The target is a rhodanese domain-containing protein from Parapedobacter.

Target sequence: MWPFVTFLCLTWGHGQQDSTHNPEFAERLNSIYRHSVPAVTVSELKVLMKQGVIVLDTREKDEFDVSHVKYARHVGYIWFDMREVYDIPKTDTIVVYCAIGNRSERIGEKLHKAGYRHVYNLFGGIYEWVNQRNPVYNNRDVQTTEVHGYDKNWAQWLDRATRVY

Starting minibinder: QEELRESIEMVENSIVDFQRMINQVIRELEQMAEEGNEDGEERERKVRRLVKLLEKRFGARIRLAMLQQQLAEAEQ

A model of the two together, with the target as the first chain:
């Protein structure tokens, strides 16, 4: 059996806080997260994506339509429905994300309660993804610099994108 | 039933967030008017954002009503 996901979970469970490139951003995120879903860093997500894990975008549709992580499945937040994920085996690894990781934590909780065994939250969300210079794509699969800013209270932490609303 | 209550809480919190964002855009538009800022492009962008937020709040209120009805039916 290939234990890559198990090893990642073990290394994940040893830290008290996750980090972002800007430590002030991490401090603020840690103050608002419930810490109910284990988080992964951007670097860890990049490794996981090479293994073909499922990435769920838990933002509203208009945020997704601006840009998203490549191959992410839009599942939403307000209208999230478990039927959107019934095709995913409960033993598969899933990473959820939103703008900064707070909404996706709630969706991760729902997935855990529904019996999905390996659910992780992207720490810092798509904000941190682009802050670390990773690409995002629109609905035509064309790379873009635009990212929906979502909430102006948090938009200051979106350093490497053209903010749109 | 517990899942429905959790979803209701999530949607209620989203409505609160949208309302805060709506209020912020309104304050920004009022401030532009008070300062005599005549940047028509910026004002139009803010109005478009306000309209989108009002639509999100409306959609969230619809979802909330649907979830509340489902919860009431499940508790019968």
């Amino acid at each position: 059996m290939w234990p890559f996901v198990t090893f990642l979970c073990l290394t994940w469970g040893h830290g008290q806080q996750d980090s972002t490139h800007n430590p002030e951003f991490a401090e603020r995120l840690n103050s608002i997260y419930r810490h109910s879903v284990p988080a992964v860093t951007v670097s860890e997500l990049k490794v996981l994506m090479k293994q073909g894990v499922i990435v769920l975008d838990t933002r509203e549709k208009d945020e997704f339509d601006v840009s998203h992580v490549k191959y992410a499945r839009h599942v939403g937040y307000i209208w999230f429905d478990m039927r959107e994920v019934y095709d995913i085996p409960k033993t598969d690894t899933i990473v959820v994300y939103c703008a900064i990781g707070n909404r996706s934590e709630r969706i991760g909780e729902k997935l855990h309660k529904a019996g999905y065994r390996h659910v992780y939250n992207l720490f810092g969300g798509i904000y941190e993804w682009v802050n670390q210079r990773n690409p995002v794509y629109n609905n035509r699969d064309v790379q873009t610099t635009e990212v929906h800013g979502y909430d102006k209270n948090w938009a200051q932490w979106l350093d490497r994108a053209t903010r749109v609303y | 039933q517990e899942e429905l209550r959790e979803s209701i809480e999530m949607v209620e919190n989203s409505i609160v967030d949208f309302q805060r964002m709506i209020n912020q855009v309104i304050r920004e538009l009022e401030q532009m008017a008070e300062e005599g800022n005549e940047d028509g492009e910026e004002r139009e962008r803010k109005v478009r954002r306000l309209v989108k937020l009002l639509e999100k709040r409306f959609g969230a209120r619809i979802r909330l009503a649907m979830l509340q009805q489902q919860l009431a039916e499940a508790e019968q």

All structures and binding outcomes here come from computational prediction, not from measurement.

## Mutant 1: p.Val11Met

Swapping the binder's Val11 for methionine made predicted binding far weaker. Valine, on the first helix, had only grazed the target's Ile78, and the mutant could not be placed on the target with confidence. A longer side chain may not fit this spot. The starting sequence remained the working design.

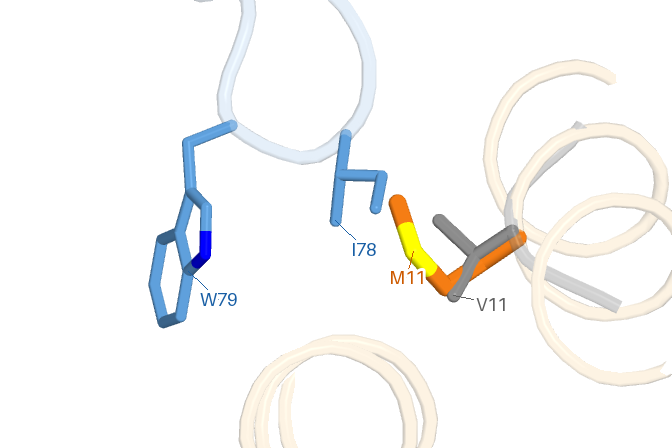
p.Val11Met overlaid on the earlier pose near Ile78 and Trp79, with the old side chain gray, the new one orange and target residues blue. Only one of the repeated predictions is pictured each time, with dashes for its possible hydrogen bonds; the description keeps to bonds found in a majority of the models.

## Mutant 2: p.Arg63Val

With valine replacing Arg63 on the second helix, the binder ranked far worse. Arginine had hydrogen-bonded to the backbone of the target's Ile78 while lying against Ile78 and Trp79. Valine is short and has no side-chain hydrogen-bond donor, which may be why no reliable binding arrangement emerged.

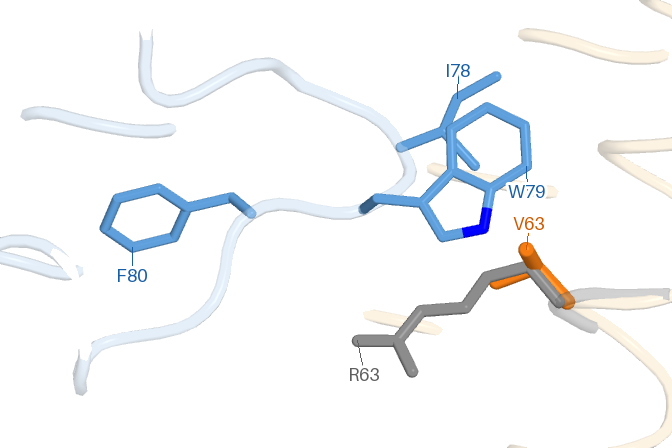
p.Arg63Val beside the target's Ile78, Trp79 and Phe80.

## Mutant 3: p.Lys56Glu

Predicted affinity fell sharply when Lys56, also on the second helix, became glutamate. The lysine had formed a salt bridge with the target's Asp62, and without it the binder's placement was uncertain. Reversing the charge probably turned an attraction into a repulsion.

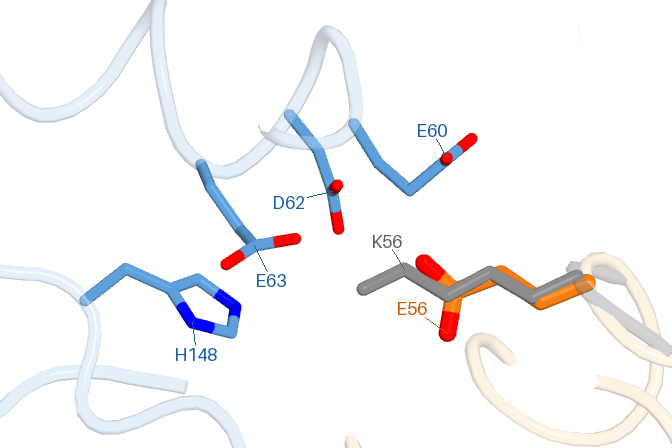
p.Lys56Glu superimposed on the earlier pose, with the target's Glu60, Asp62, Glu63 and His148.

## Mutant 4: p.Glu55Arg

Arginine in place of the neighboring Glu55 scored above the working design. Neither residue made a lasting contact with the target, so the contacts do not explain the gain. A more positive surface might suit the region around the target's Asp62, but that is conjecture. The swap was carried forward.

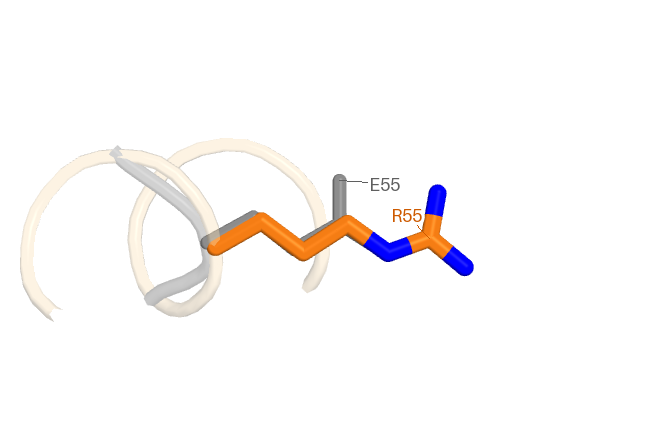
p.Glu55Arg, with no target residue near enough to draw.

## Mutant 5: p.Asn13Asp

Changing Asn13 to aspartate on the first helix strengthened predicted binding. Asparagine had just brushed the target's Arg106, whereas aspartate formed a salt bridge with it. The two side chains are nearly the same shape, so the added negative charge is the likely cause. Asp13 joined Arg55 in the working design.

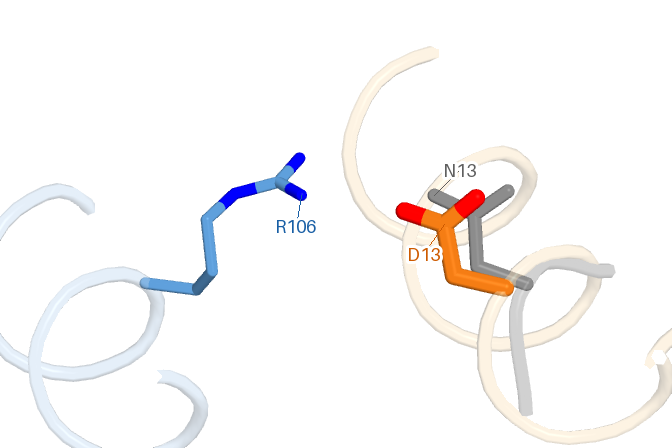
p.Asn13Asp next to the target's Arg106.

## Mutant 6: p.Glu9Asp and p.Arg63Asn

This pair, one swap on each helix, ranked far below the working design. Asp9 preserved the salt bridge that Glu9 had made with the target's Arg106. Asn63, like arginine, hydrogen-bonded to the Ile78 backbone and touched Ile78 and Trp79. Elsewhere, the binder's Met66 lost contact with Trp79.

Looser packing around that tryptophan may have mattered, but the contacts changed little for so large a drop, and neither swap can be blamed separately.

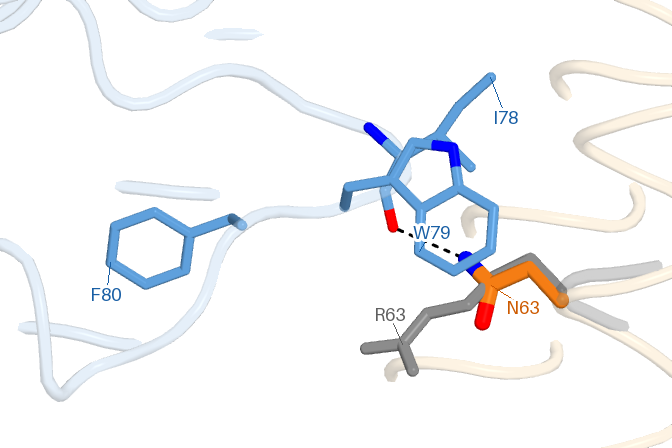
p.Arg63Asn with the target's Ile78, Trp79 and Phe80.

## Mutant 7: p.Phe18Glu and p.Glu28Ile

Predicted binding was weaker with these two first-helix swaps. Phe18 had rested against the target's Ile78 and Glu28 had paired with its Lys152, but neither replacement held a contact. The binder's Ser14 also came away from Ile78.

Other changes looked helpful: the binder's Glu9 bridged to Arg34, Asp17 hydrogen-bonded to Tyr150, Lys56 packed against Asp62, and Arg49 no longer sat close to the like-charged Lys152. Losing hydrophobic cover on Ile78 may have outweighed them, though the swaps were not separated.

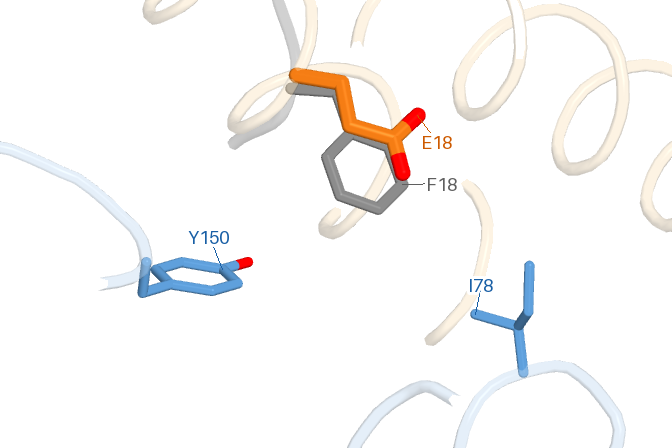
p.Phe18Glu near the target's Ile78 and Tyr150.

## Mutant 8: p.Arg63Glu

The binder scored far below the working design with glutamate at position 63, and its position on the target was left unresolved. Glutamate cannot donate the hydrogen bond that arginine gave to the Ile78 backbone. Since the asparagine mutant kept that bond and still fared poorly, albeit with another swap, arginine's length and charge may matter too.

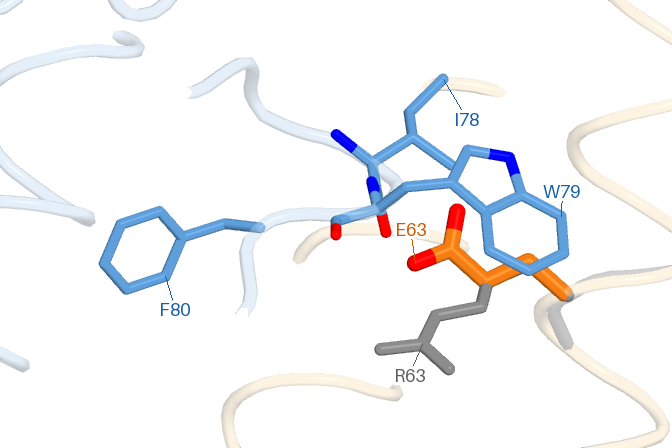
p.Arg63Glu laid over the earlier pose, alongside the target's Ile78, Trp79 and Phe80.

## Mutant 9: p.Ser14Ala

Trimming Ser14 to alanine left predicted affinity essentially unchanged. Both residues nestled against the target's Ile78 from the first helix, suggesting that a small side chain suffices and the hydroxyl adds little. The working design kept serine.

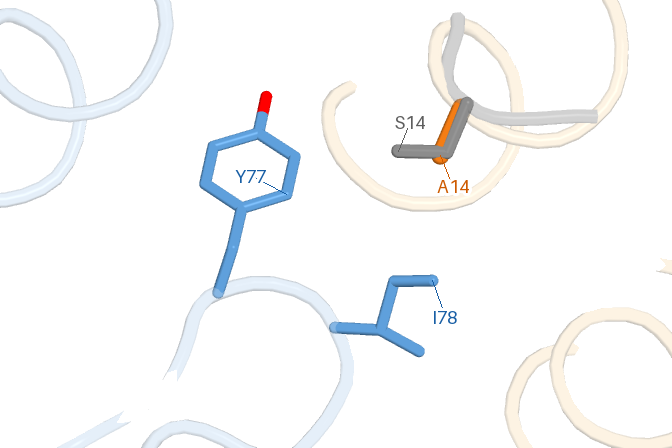
p.Ser14Ala beside the target's Tyr77 and Ile78.

## Mutant 10: p.Asp17Tyr

Tyrosine at position 17 of the first helix ranked worse. Aspartate had made only glancing contact with the target's Tyr150, and the larger ring merely skimmed Tyr150 and Asp151. Meanwhile, the binder's Arg20 lost its salt bridge to Asp151. The ring may have disturbed its neighbors without packing well itself.

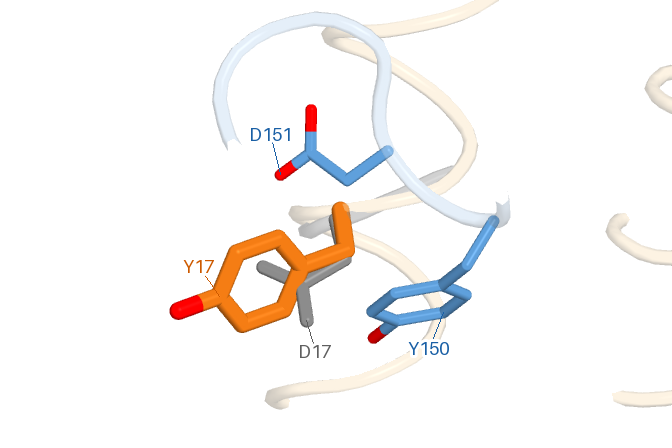
p.Asp17Tyr near the target's Tyr150 and Asp151.

## Mutant 11: p.Arg20Met

Replacing Arg20 with methionine made no real difference to predicted binding, and the swap was not kept. The salt bridge to the target's Asp151 vanished and methionine found no stable partner, while the binder's Asp17 gained a hydrogen bond to Tyr150. Either that bond compensated or the bridge contributes little, so its loss alone may not explain the Tyr17 result.

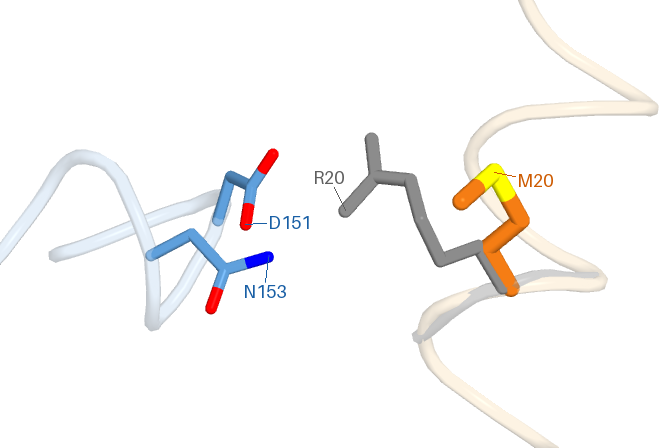
p.Arg20Met with the target's Asp151 and Asn153.

## Mutant 12: p.Glu3Leu and p.Lys52Arg

Together, these swaps caused a steep fall in predicted affinity. Glu3, early in the first helix, had formed a salt bridge with the target's Lys110. Lys52, on the second, had hydrogen-bonded to the backbone of the target's Tyr165. Neither new residue engaged the target consistently, and the binder adopted a different pose. The original contacts may have helped orient it, but either swap or both could be responsible.

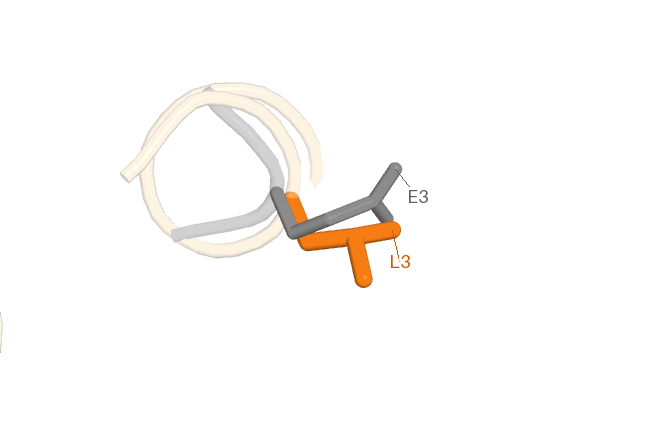
p.Glu3Leu with the old binder superimposed on the new pose and no target residue within drawing range.

## Mutant 13: p.Gln1Ser and p.Glu30Gln

This combination ranked better than the working design. Position 1 lies in the loop at the binder's N-terminus and position 30 on the first helix, and neither had a persistent target contact before or after. The interface offers no explanation, and the gain cannot be assigned to either swap. Both entered the working design.

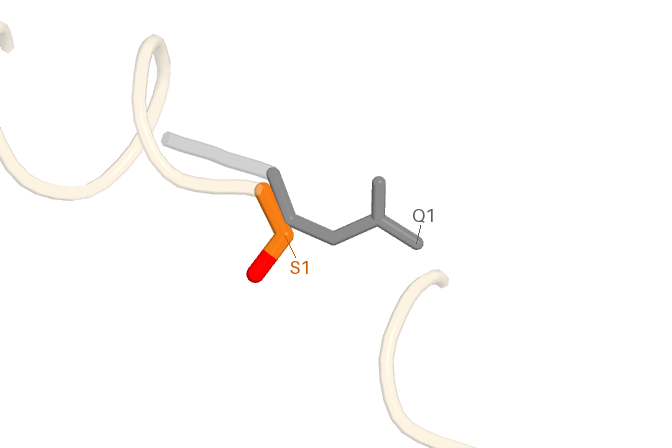
p.Gln1Ser, too far from the target for any of its residues to appear.

## Mutant 14: p.Glu9Val

Valine at position 9 scored about level with the working design and was not adopted. Glu9's salt bridge to the target's Arg106 disappeared, with no contact from valine to replace it, and the binder's Asp13 lost its bridge to Arg106 as well. These pairings therefore seem dispensable here, which casts some doubt on the salt bridge as the reason Asp13 helped.

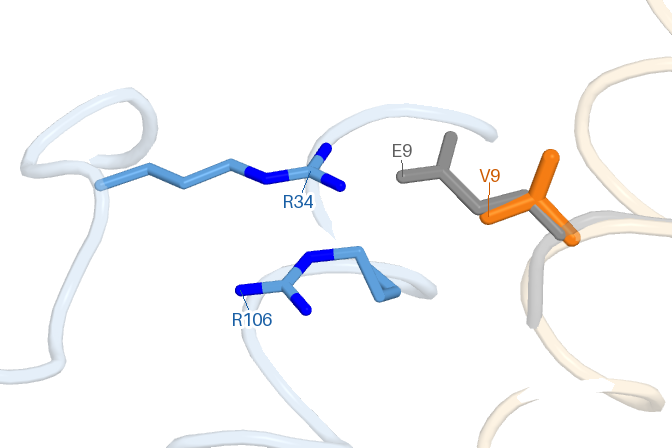
p.Glu9Val near the target's Arg34 and Arg106.

## Mutant 15: p.Glu28Tyr

Predicted binding held roughly steady when Glu28 became tyrosine, so glutamate stayed. The salt bridge to the target's Lys152 was lost, and tyrosine made no regular contact. In possible compensation, the binder's Asp17 and Gln24 hydrogen-bonded to Tyr150 and Asn153 respectively, and Arg49 was no longer close to Lys152. This tolerance hints that Phe18 was the costlier loss in mutant 7, though isoleucine at 28 was never tried alone.

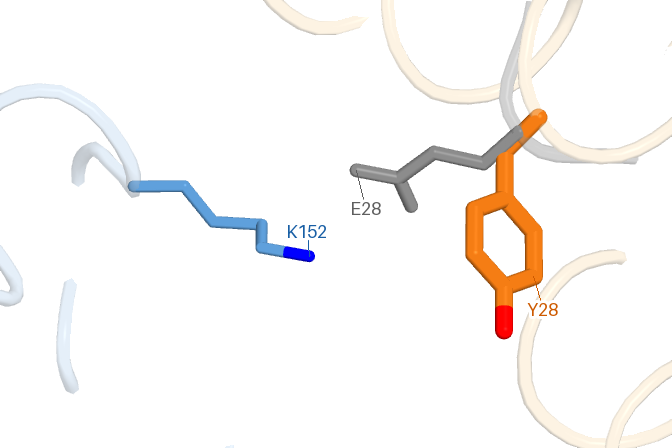
p.Glu28Tyr beside the target's Lys152.

## The final design

The best design overall was mutant 13, carrying p.Gln1Ser, p.Asn13Asp, p.Glu30Gln and p.Glu55Arg. It ranked far better than the starting binder, with a confidently predicted interface.

Final sequence: SEELRESIEMVEDSIVDFQRMINQVIRELQQMAEEGNEDGEERERKVRRLVKLLRKRFGARIRLAMLQQQLAEAEQ

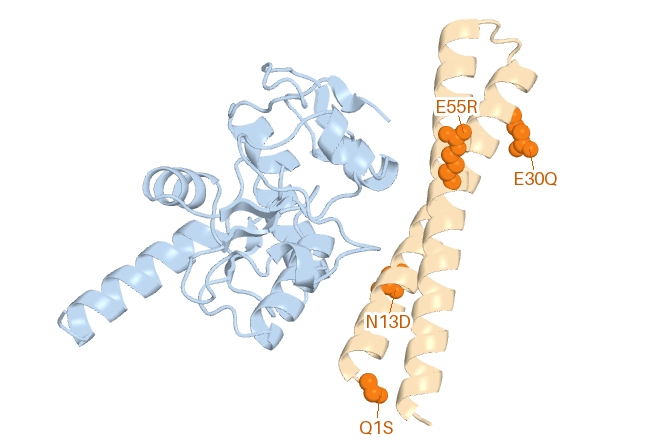
The final complex, with the target pale blue, the binder pale orange and side chains that differ from the start as orange spheres.

## What this target wants

The predictions favor a binder that closely surrounds the target's Ile78 and Trp79. In the final model, binder residues Val11, Ser14, Phe18, Ala60 and Arg63 meet Ile78, while Arg63 and Met66 lie against Trp79. They favor long, hydrogen-bond-donating arginine at 63, compact valine at 11, serine or alanine at 14, and probably a hydrophobic residue at 18. The binder's Met10 and Met21 add packing around Tyr77 and Tyr150 respectively, though neither was varied.

Among charged binder positions, the predictions most clearly favor lysine over glutamate at 56, opposite the target's Asp62. They also prefer aspartate at 13, near Arg106, and arginine at 55, despite its lack of direct contact. Glu3 and Lys52 are best retained until examined separately, whereas the salt bridges from positions 9, 20 and 28 could each be given up at little predicted cost.

The swaps to avoid, on these predictions, are methionine at 11, tyrosine at 17, glutamate at 56, and valine or glutamate at 63.